# Sequence edits to a minibinder against an Emticicia LytTR-type domain

The starting design was a 67-residue minibinder that lay along an exposed strand of its target, an HTH LytTR-type domain-containing protein from Emticicia.

Target sequence: MQLKNTQQICHLEGSINYTIVHFNTGRKEVLAYTLKKCEALLDESDSGHFIRIHKSFLVNKSSIKEIKPRPLNKVVLYSGIELPLARRRNKFNLEDPNNLLHTEK

Starting binder sequence: GPEDDVSFPVYGEDEDNPVVMYLYESDDTVKLVVKKGDKTKTVRLPRKYKHKAIRLAHRKARKLAAQ

A model of the two together, with the target as the first chain:
Amino acid sequence: MQLKNTQQICHLEGSINYTIVHFNTGRKEVLAYTLKKCEALLDESDSGHFIRIHKSFLVNKSSIKEIKPRPLNKVVLYSGIELPLARRRNKFNLEDPNNLLHTEK
Amino acid sequence: GPEDDVSFPVYGEDEDNPVVMYLYESDDTVKLVVKKGDKTKTVRLPRKYKHKAIRLAHRKARKLAAQ
């Protein structure tokens, strides 16, 4: 199975048994996949464009307006949505959203 | 077309006739719309039951995928 039109995806929101795909248009679709599964599929089909910022959120780098560092730990999207940034994952280069560092060990 | 541009298959992985599930939320309610071709199933519940609504919609999606 292959995910398509991934450039139109703003972010994905995971739950135990499903994932909500949030599109740039505001449309929402629901998949019967975990966020981990969706992340793996996107890494295969659209490598480097999505970043896991939280156990529950996978974000298209193109949708990121700003990253608020400690103590706020938020990712701000161009839509105005603010998502939590997990402290374990707060190793990004926060000065340039287009040049985000990959998560290490 | 729309099925080419924006849809993820939910079940069955039938690329020619996928099952797609849309989520619509308001302050008071959630609505799940499940489509396969011309067939449509809808679940609407109060917002506090969002998870239940999604579970019910997945059951409907599985039924549609099996047809």

The binder's first strand paired with the target's, Met21 and Leu23 forming backbone hydrogen bonds with target Val30 and Lys28. On one side, binder Phe8 reached from a loop into a hydrophobic patch formed by target Leu3, Ile9, Val21, Phe23 and Leu31. On the other, the binder's second helix set His51 and Ile54 against target Tyr18, and His58 against target Ala32.

All structures and outcomes described here were computed, and none was tested experimentally. Each variant was compared with the parent sequence, meaning the best design up to that point.

## 1. Tyr22→Met and Leu23→Ser

The variant carrying Tyr22→Met and Leu23→Ser was predicted to bind far less tightly than the parent sequence. Tyr22 had rested against target Arg27 and Glu29, and Leu23 against target Ile20, Lys28 and Val30. The variant could not be placed reliably. Losing an aromatic ring and a hydrophobic side chain together may have left the strand pairing poorly supported.

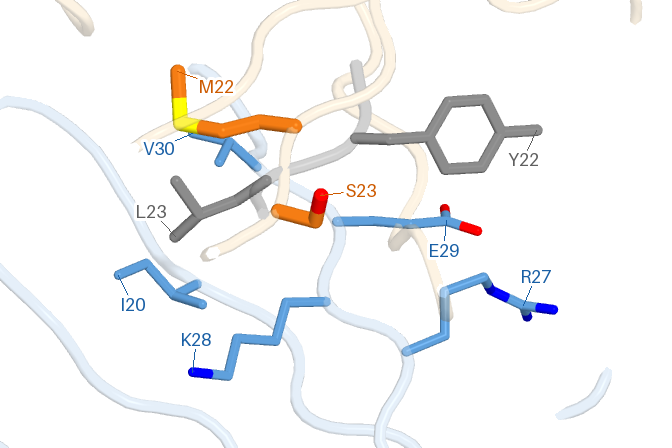
Leu23→Ser and Tyr22→Met, laid onto the earlier pose near target Ile20 and Arg27 to Val30, with old side chains gray, new ones orange and target residues blue. Throughout, dashed lines are the polar contacts of just the one model drawn; the text goes by what most predictions agree on, which may be fewer bonds.

## 2. Leu23→Trp

The Leu23→Trp variant showed greatly reduced predicted binding. No dependable binding mode emerged. Tryptophan preserved the hydrophobic character, so its bulk was the likelier problem in the space leucine had occupied among target Ile20, Lys28 and Val30.

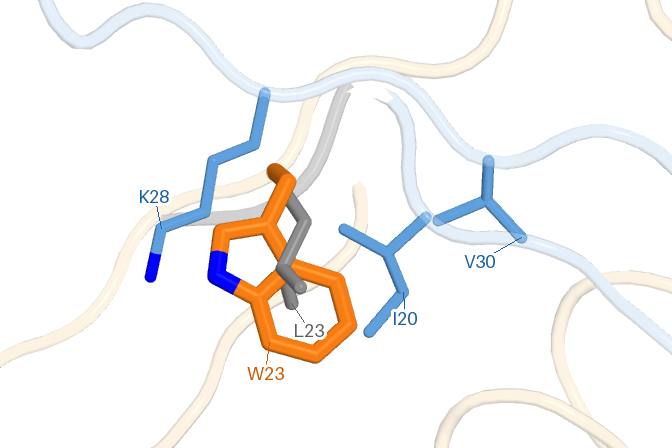
Leu23→Trp beside target Ile20, Lys28 and Val30.

## 3. Phe8→Trp and Leu23→Val

Phe8→Trp with Leu23→Val appeared to impair modelled binding severely. The binder's position became uncertain. Tryptophan may have been too large for the patch around target Val21 and Leu31, or valine too short to reach target Ile20; the pair did not separate these possibilities.

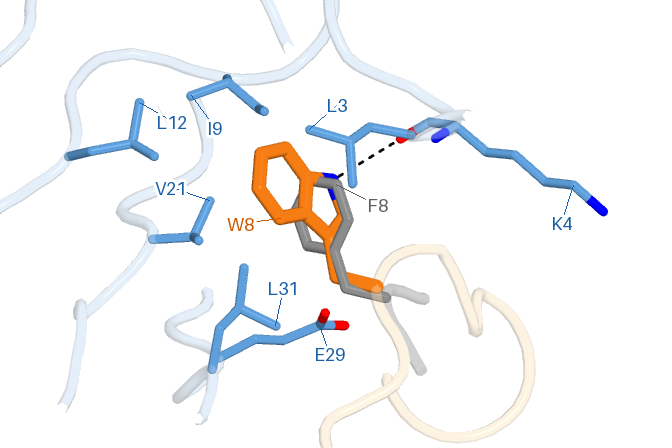
Phe8→Trp among target Leu3, Ile9, Val21 and Leu31.

## 4. Asp5→Gly and Leu32→Tyr

Together, Asp5→Gly and Leu32→Tyr lowered predicted affinity sharply. Asp5, in the binder's first helix, had made a backbone hydrogen bond to target Asn5, while Leu32, on its second strand, had only grazed target Val30. These modest contacts did not explain why no reliable complex emerged, although glycine can loosen a helix and tyrosine can crowd a fold.

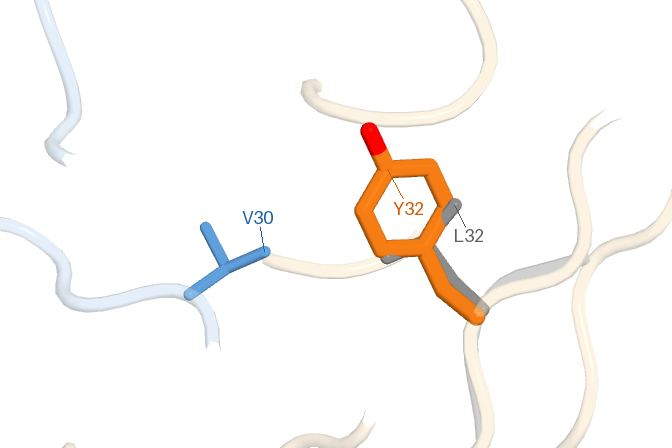
Leu32→Tyr near target Val30, laid onto the earlier pose.

## 5. Ser7→Lys and Glu25→Arg

The computed effect of Ser7→Lys with Glu25→Arg was strongly unfavorable for binding. Ser7 had brushed target Glu29, and Glu25 had formed a salt bridge with target Lys28. The variant found no convincing placement. Arginine would face a like charge, a plausible cause that this pair did not isolate.

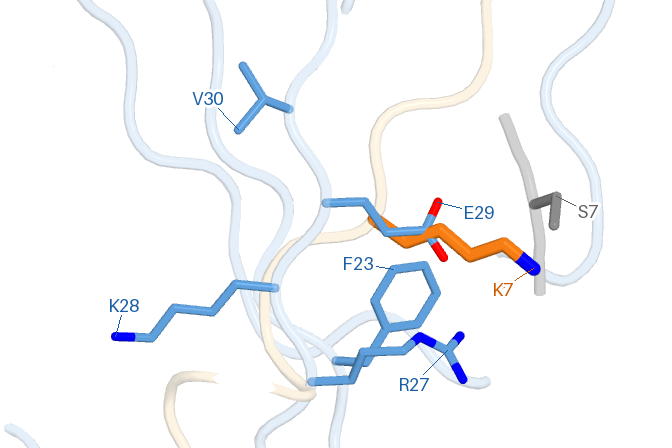
Ser7→Lys near target Phe23, Arg27 and Glu29, laid onto the earlier pose.

## 6. Asp4→His and His51→Tyr

With Asp4→His and His51→Tyr, the modelled complex was far weaker than that of the parent sequence. Binder position 4 made no lasting contact in either form. Tyr51 lay against target Ile16, whereas histidine had met target Tyr18, and the binder shifted. The larger ring may have fitted poorly between the helix and the target.

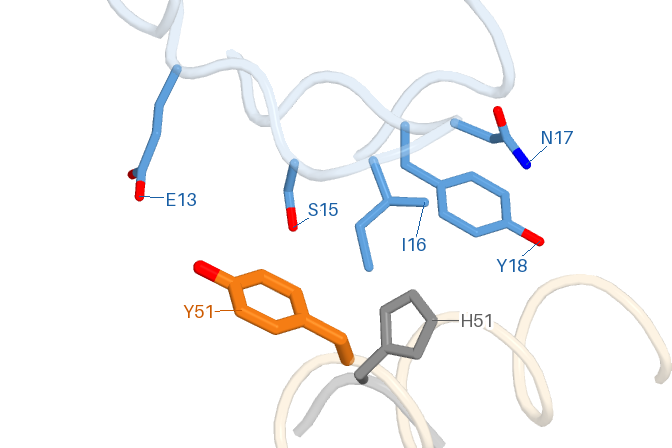
His51→Tyr beside target Ser15, Ile16 and Tyr18.

## 7. Ser7→Asn and Phe8→Tyr

The variant with Ser7→Asn and Phe8→Tyr showed reduced predicted binding. Both new residues merely skimmed target Ala32, and position 8 lost its hydrophobic patch and its backbone hydrogen bond to target Glu29. Burying a hydroxyl among nonpolar side chains is costly, which might explain the displacement, though Asn7 could have contributed.

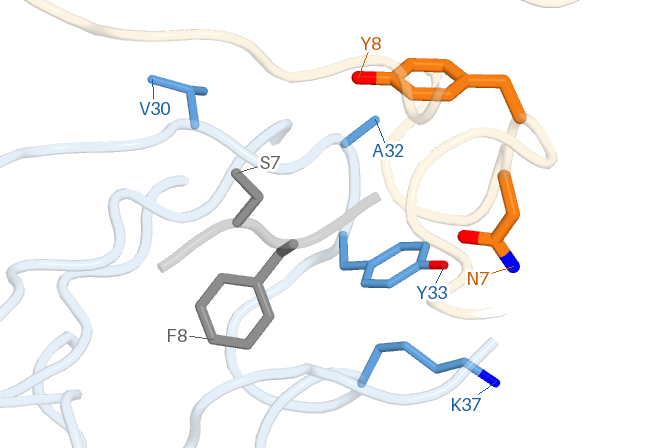
Phe8→Tyr and Ser7→Asn near target Ala32 and Tyr33, with the old binder laid onto the new pose.

## 8. Gly12→Pro and Val20→Lys

Gly12→Pro with Val20→Lys appeared to improve modelled binding. Gly12 had made no consistent contact, whereas proline settled against target Tyr33 and Lys37. Lys20 gave up valine's faint contact with target Glu29. Nearby, binder Pro9 gained a backbone hydrogen bond to target Tyr33, and binder Val10 paired its backbone with target Ala32. Proline may have stiffened the loop in a useful shape, although neither edit was tested alone. Both were carried forward.

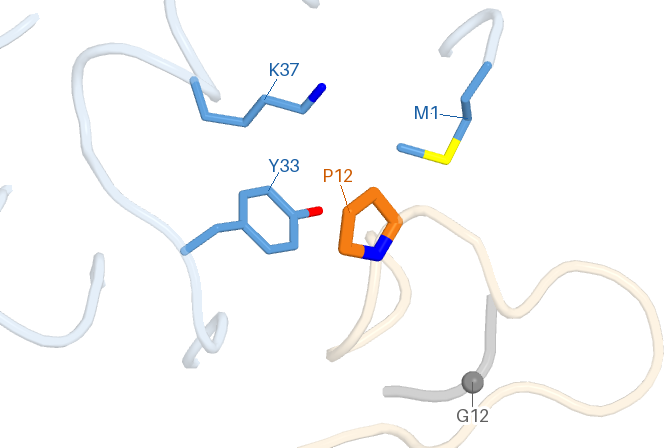
Gly12→Pro near target Met1, Tyr33 and Lys37, with the old binder laid onto the new pose.

## 9. Pro9→Leu and Glu15→Arg

Introducing Pro9→Leu and Glu15→Arg lowered predicted affinity substantially. Pro9 had contacted target Met1 and Tyr33, while Glu15 had only just reached target Met1. No trustworthy arrangement remained, perhaps because the loop lost proline's restraint, though the charge reversal could also have mattered.

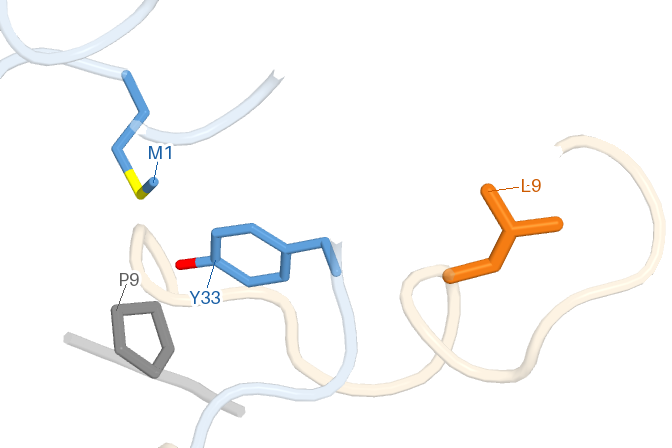
Pro9→Leu near target Met1 and Tyr33, laid onto the earlier pose.

## 10. Met21→Ala

Met21→Ala was computed to be unfavorable for binding. The backbone hydrogen bond with target Val30 survived, but the side-chain contact disappeared. The binder shifted, and although its Pro9 gained target Ala32, its Val6 lost target Asn5, Gln8 and Phe23. Strand pairing therefore seemed to benefit from nonpolar cover over Val30.

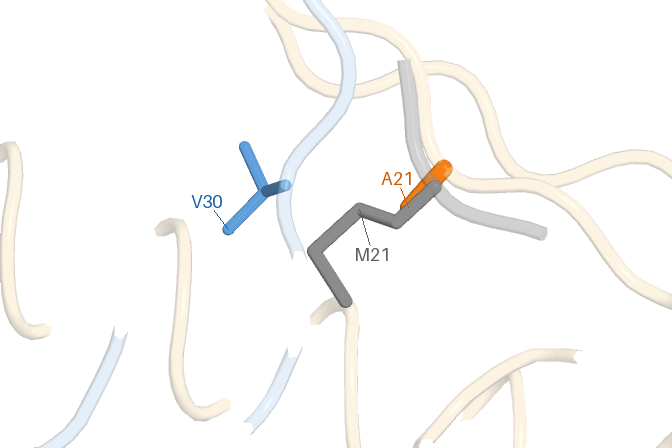
Met21→Ala beside target Val30.

## 11. Tyr11→Trp and His58→Asn

The variant combining Tyr11→Trp and His58→Asn was predicted to bind about as tightly as the parent sequence. The ring at position 11 moved from target Ala32 to Tyr33. Histidine had lain against target Tyr18 and Ala32, whereas Asn58 only brushed target Asn17 and Tyr18. Binder Pro9 also lost its hydrogen bond to target Tyr33. Gains and losses may have cancelled, and the edits were not kept.

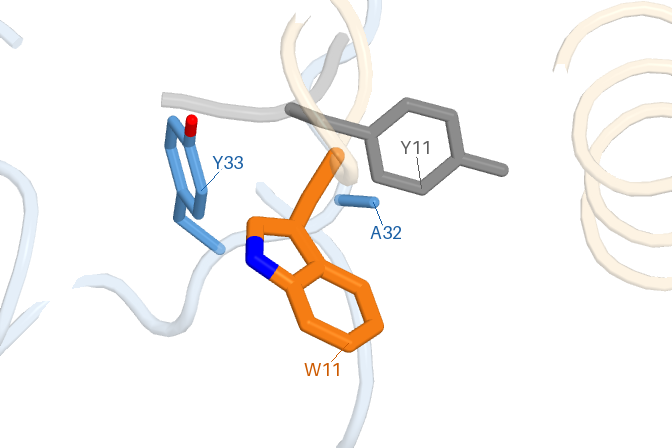
Tyr11→Trp beside target Ala32 and Tyr33.

## 12. Phe8→Asn and Pro12→Leu

The variant bearing Phe8→Asn and Pro12→Leu showed weaker modelled binding. Small, polar Asn8 abandoned the hydrophobic patch, and Leu12 met target Met1 instead of Tyr33 and Lys37. As the binder shifted, its Tyr11 gained contacts with target Leu31 to Tyr33, but its Val6 lost target Asn5, Gln8 and Phe23. The rearranged loop apparently compensated only in part.

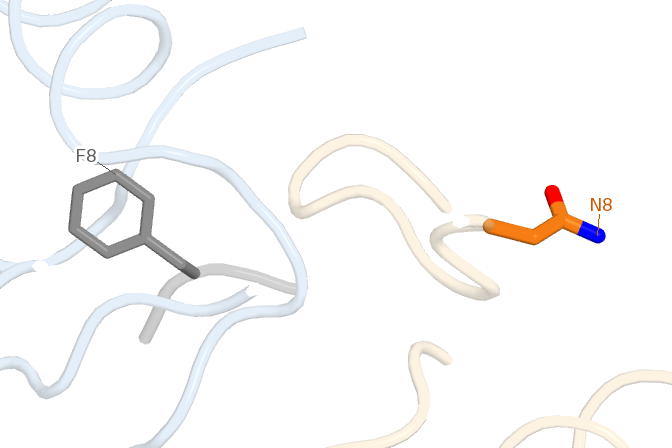
Phe8→Asn, with the old binder laid onto the new pose and no target residue close enough to draw.

## 13. Asp5→Pro and Pro12→Leu

Asp5→Pro with Pro12→Leu appeared to impair predicted binding greatly. The complex could not be modelled with confidence. Asp5 had been only lightly in contact with target Asn5, but proline could have distorted the short helix. Leucine again replaced the ring that had lain against target Tyr33, and either edit might have been responsible.

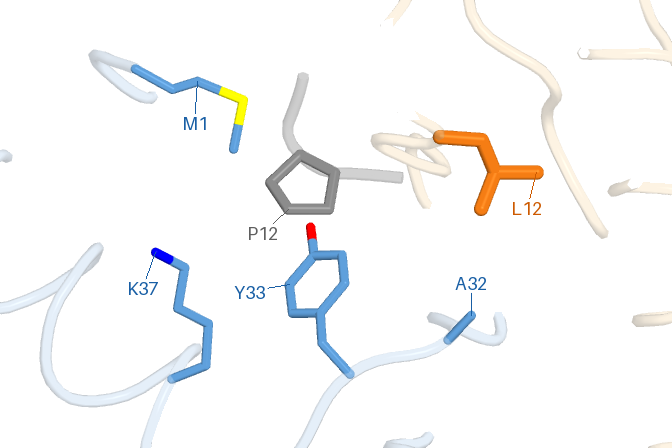
Pro12→Leu near target Met1, Tyr33 and Lys37, laid onto the earlier pose.

## 14. Asp5→Trp and Ser7→Lys

Asp5→Trp and Ser7→Lys together lowered computed affinity. Trp5 grazed target Thr34 rather than Asn5, and Lys7 lost the hydrogen bond that serine made to target Glu29 in this parent sequence. The binder moved, its Glu13 gaining a hydrogen bond to target Tyr33 while its Val6 left target Asn5, Gln8 and Phe23. Despite its complementary charge, lysine formed no salt bridge with Glu29.

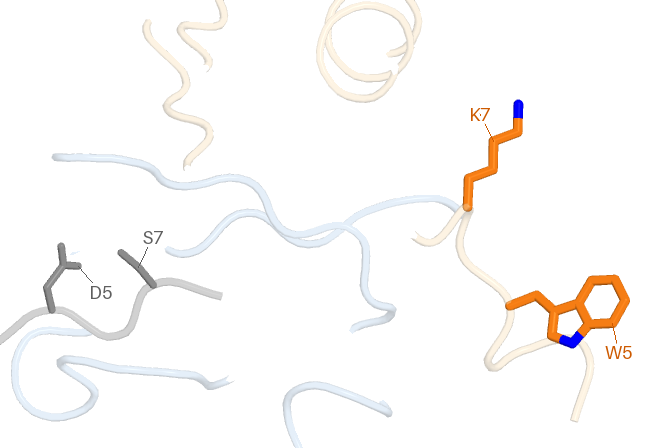
Asp5→Trp and Ser7→Lys, with the old binder laid onto the new pose and no target residue close enough to draw.

## 15. Ser7→Ala and Pro9→Arg

The predicted effect of Ser7→Ala with Pro9→Arg was highly unfavorable. Ala7 lacked the hydroxyl that had bonded to target Glu29, and Arg9 exchanged target Met1 and Tyr33 for a marginal contact with Leu31. Binder Phe8 and Val10 also lost their backbone hydrogen bonds to target Glu29 and Ala32, suggesting that the loop had slipped out of alignment.

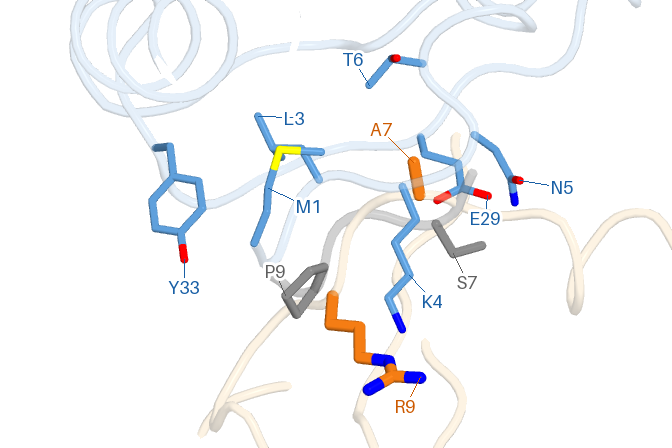
Pro9→Arg and Ser7→Ala near target Met1, Leu3, Glu29 and Tyr33.

## 16. Val6→Tyr and His58→Asp

The complex formed with Val6→Tyr and His58→Asp was predicted to be tighter than that of the parent sequence. Tyr6 held none of valine's contacts with target Asn5, Gln8, Phe23 and Arg27. Asp58 gave up target Ala32 but hydrogen-bonded to target Tyr18, a natural partner for a carboxylate. The binder shifted, bringing its His51 against target Ile16 and its Arg55 against target Tyr18, while Pro9, Val10 and His51 each lost an interaction. The new contacts pointed to the helix as the source of the gain, without isolating Asp58. Both edits were carried forward.

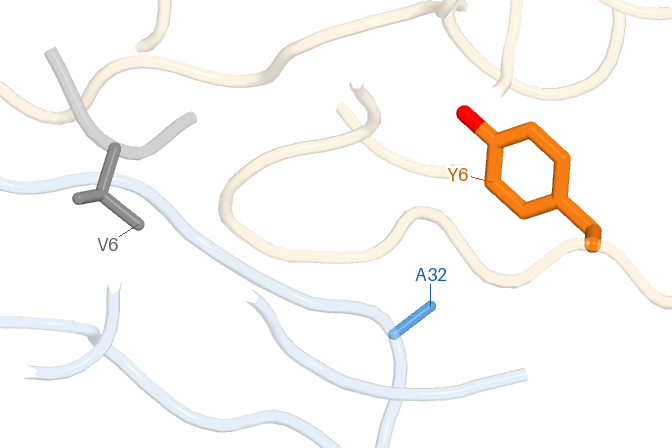
Val6→Tyr with target Ala32, the old binder laid onto the new pose.

## 17. His51→Asn

The His51→Asn variant showed improved predicted binding. Histidine had contacted target Ile16 and Tyr18; asparagine kept Ile16 and added a hydrogen bond to target Ser15. Binder Arg55 left target Tyr18, while binder Tyr6 settled against target Asn5, Phe23 and Arg27. A compact polar side chain seemed to suit this site, consistent with the earlier loss when tyrosine occupied it. The edit was carried forward.

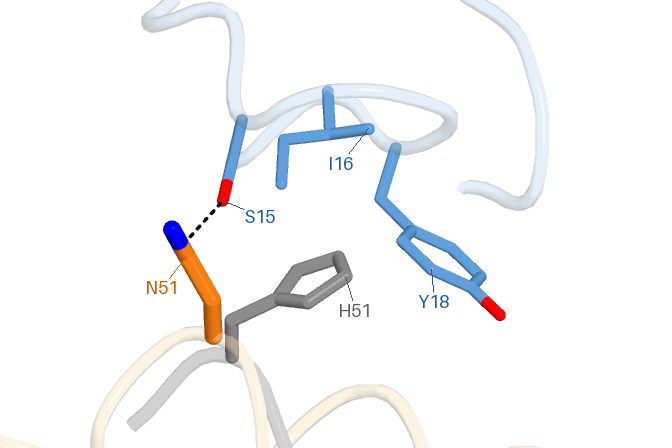
His51→Asn beside target Ser15, Ile16 and Tyr18.

## 18. Leu32→Ile

Leu32→Ile appeared to impair modelled binding. Leucine's slight contact with target Val30 vanished and the binder shifted, its Leu23 gaining that residue while its Tyr6 lost target Asn5, Gln8 and Phe23. The local contacts hardly explained the result; isoleucine's different branching may have altered the binder's own packing.

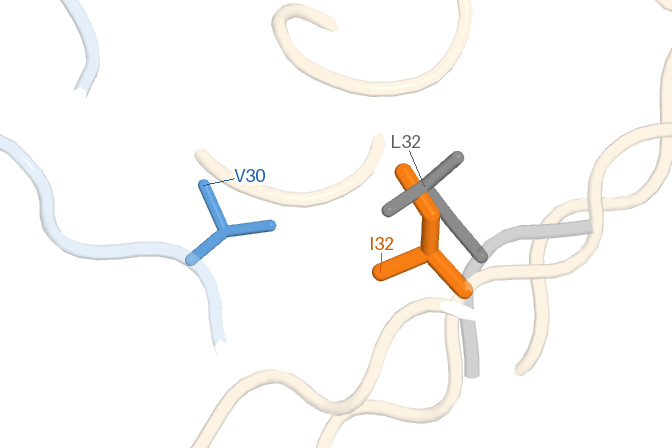
Leu32→Ile near target Val30.

## The resulting design and what the predictions favor

The best design was variant 17, which combined Val6→Tyr, Gly12→Pro, Val20→Lys, His51→Asn and His58→Asp. Its interface was modelled with confidence, and its predicted binding was far better than that of the starting design.

Final binder sequence: GPEDDYSFPVYPEDEDNPVKMYLYESDDTVKLVVKKGDKTKTVRLPRKYKNKAIRLADRKARKLAAQ

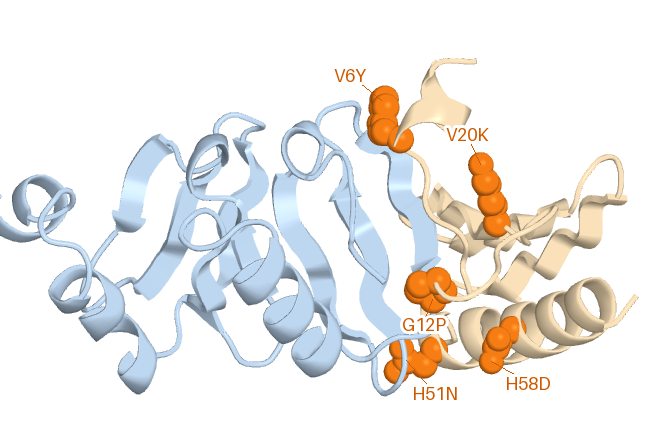
The whole final complex, with the target pale blue, the binder pale orange and side chains that differ from the start as orange spheres.

The predictions favored a binder strand paired with target Lys28 and Val30, with Met21 covering Val30, medium-sized hydrophobic Leu23 against target Ile20, aromatic Tyr22 over target Arg27 and Glu29, and acidic Glu25 opposite target Lys28. Before that strand, they favored Phe8 in the hydrophobic patch, Tyr6 beside target Phe23, and a loop with Ser7, Pro9 and Pro12 running along target Glu29 to Tyr33. On the second helix, they favored compact hydrogen-bonding residues, Asn51 for target Ser15 and Asp58 for target Tyr18. These flanked nonpolar Ile54, with binder Lys50 forming a salt bridge to target Glu13.

The clearest edits to avoid, each tested alone, were enlarging Leu23 to tryptophan, trimming Met21 to alanine and exchanging Leu32 for isoleucine. On the weaker evidence of paired edits, the predictions also disfavored replacing Asp5, Ser7, Phe8 or either loop proline, reversing the charge at position 25, and placing tyrosine at position 51.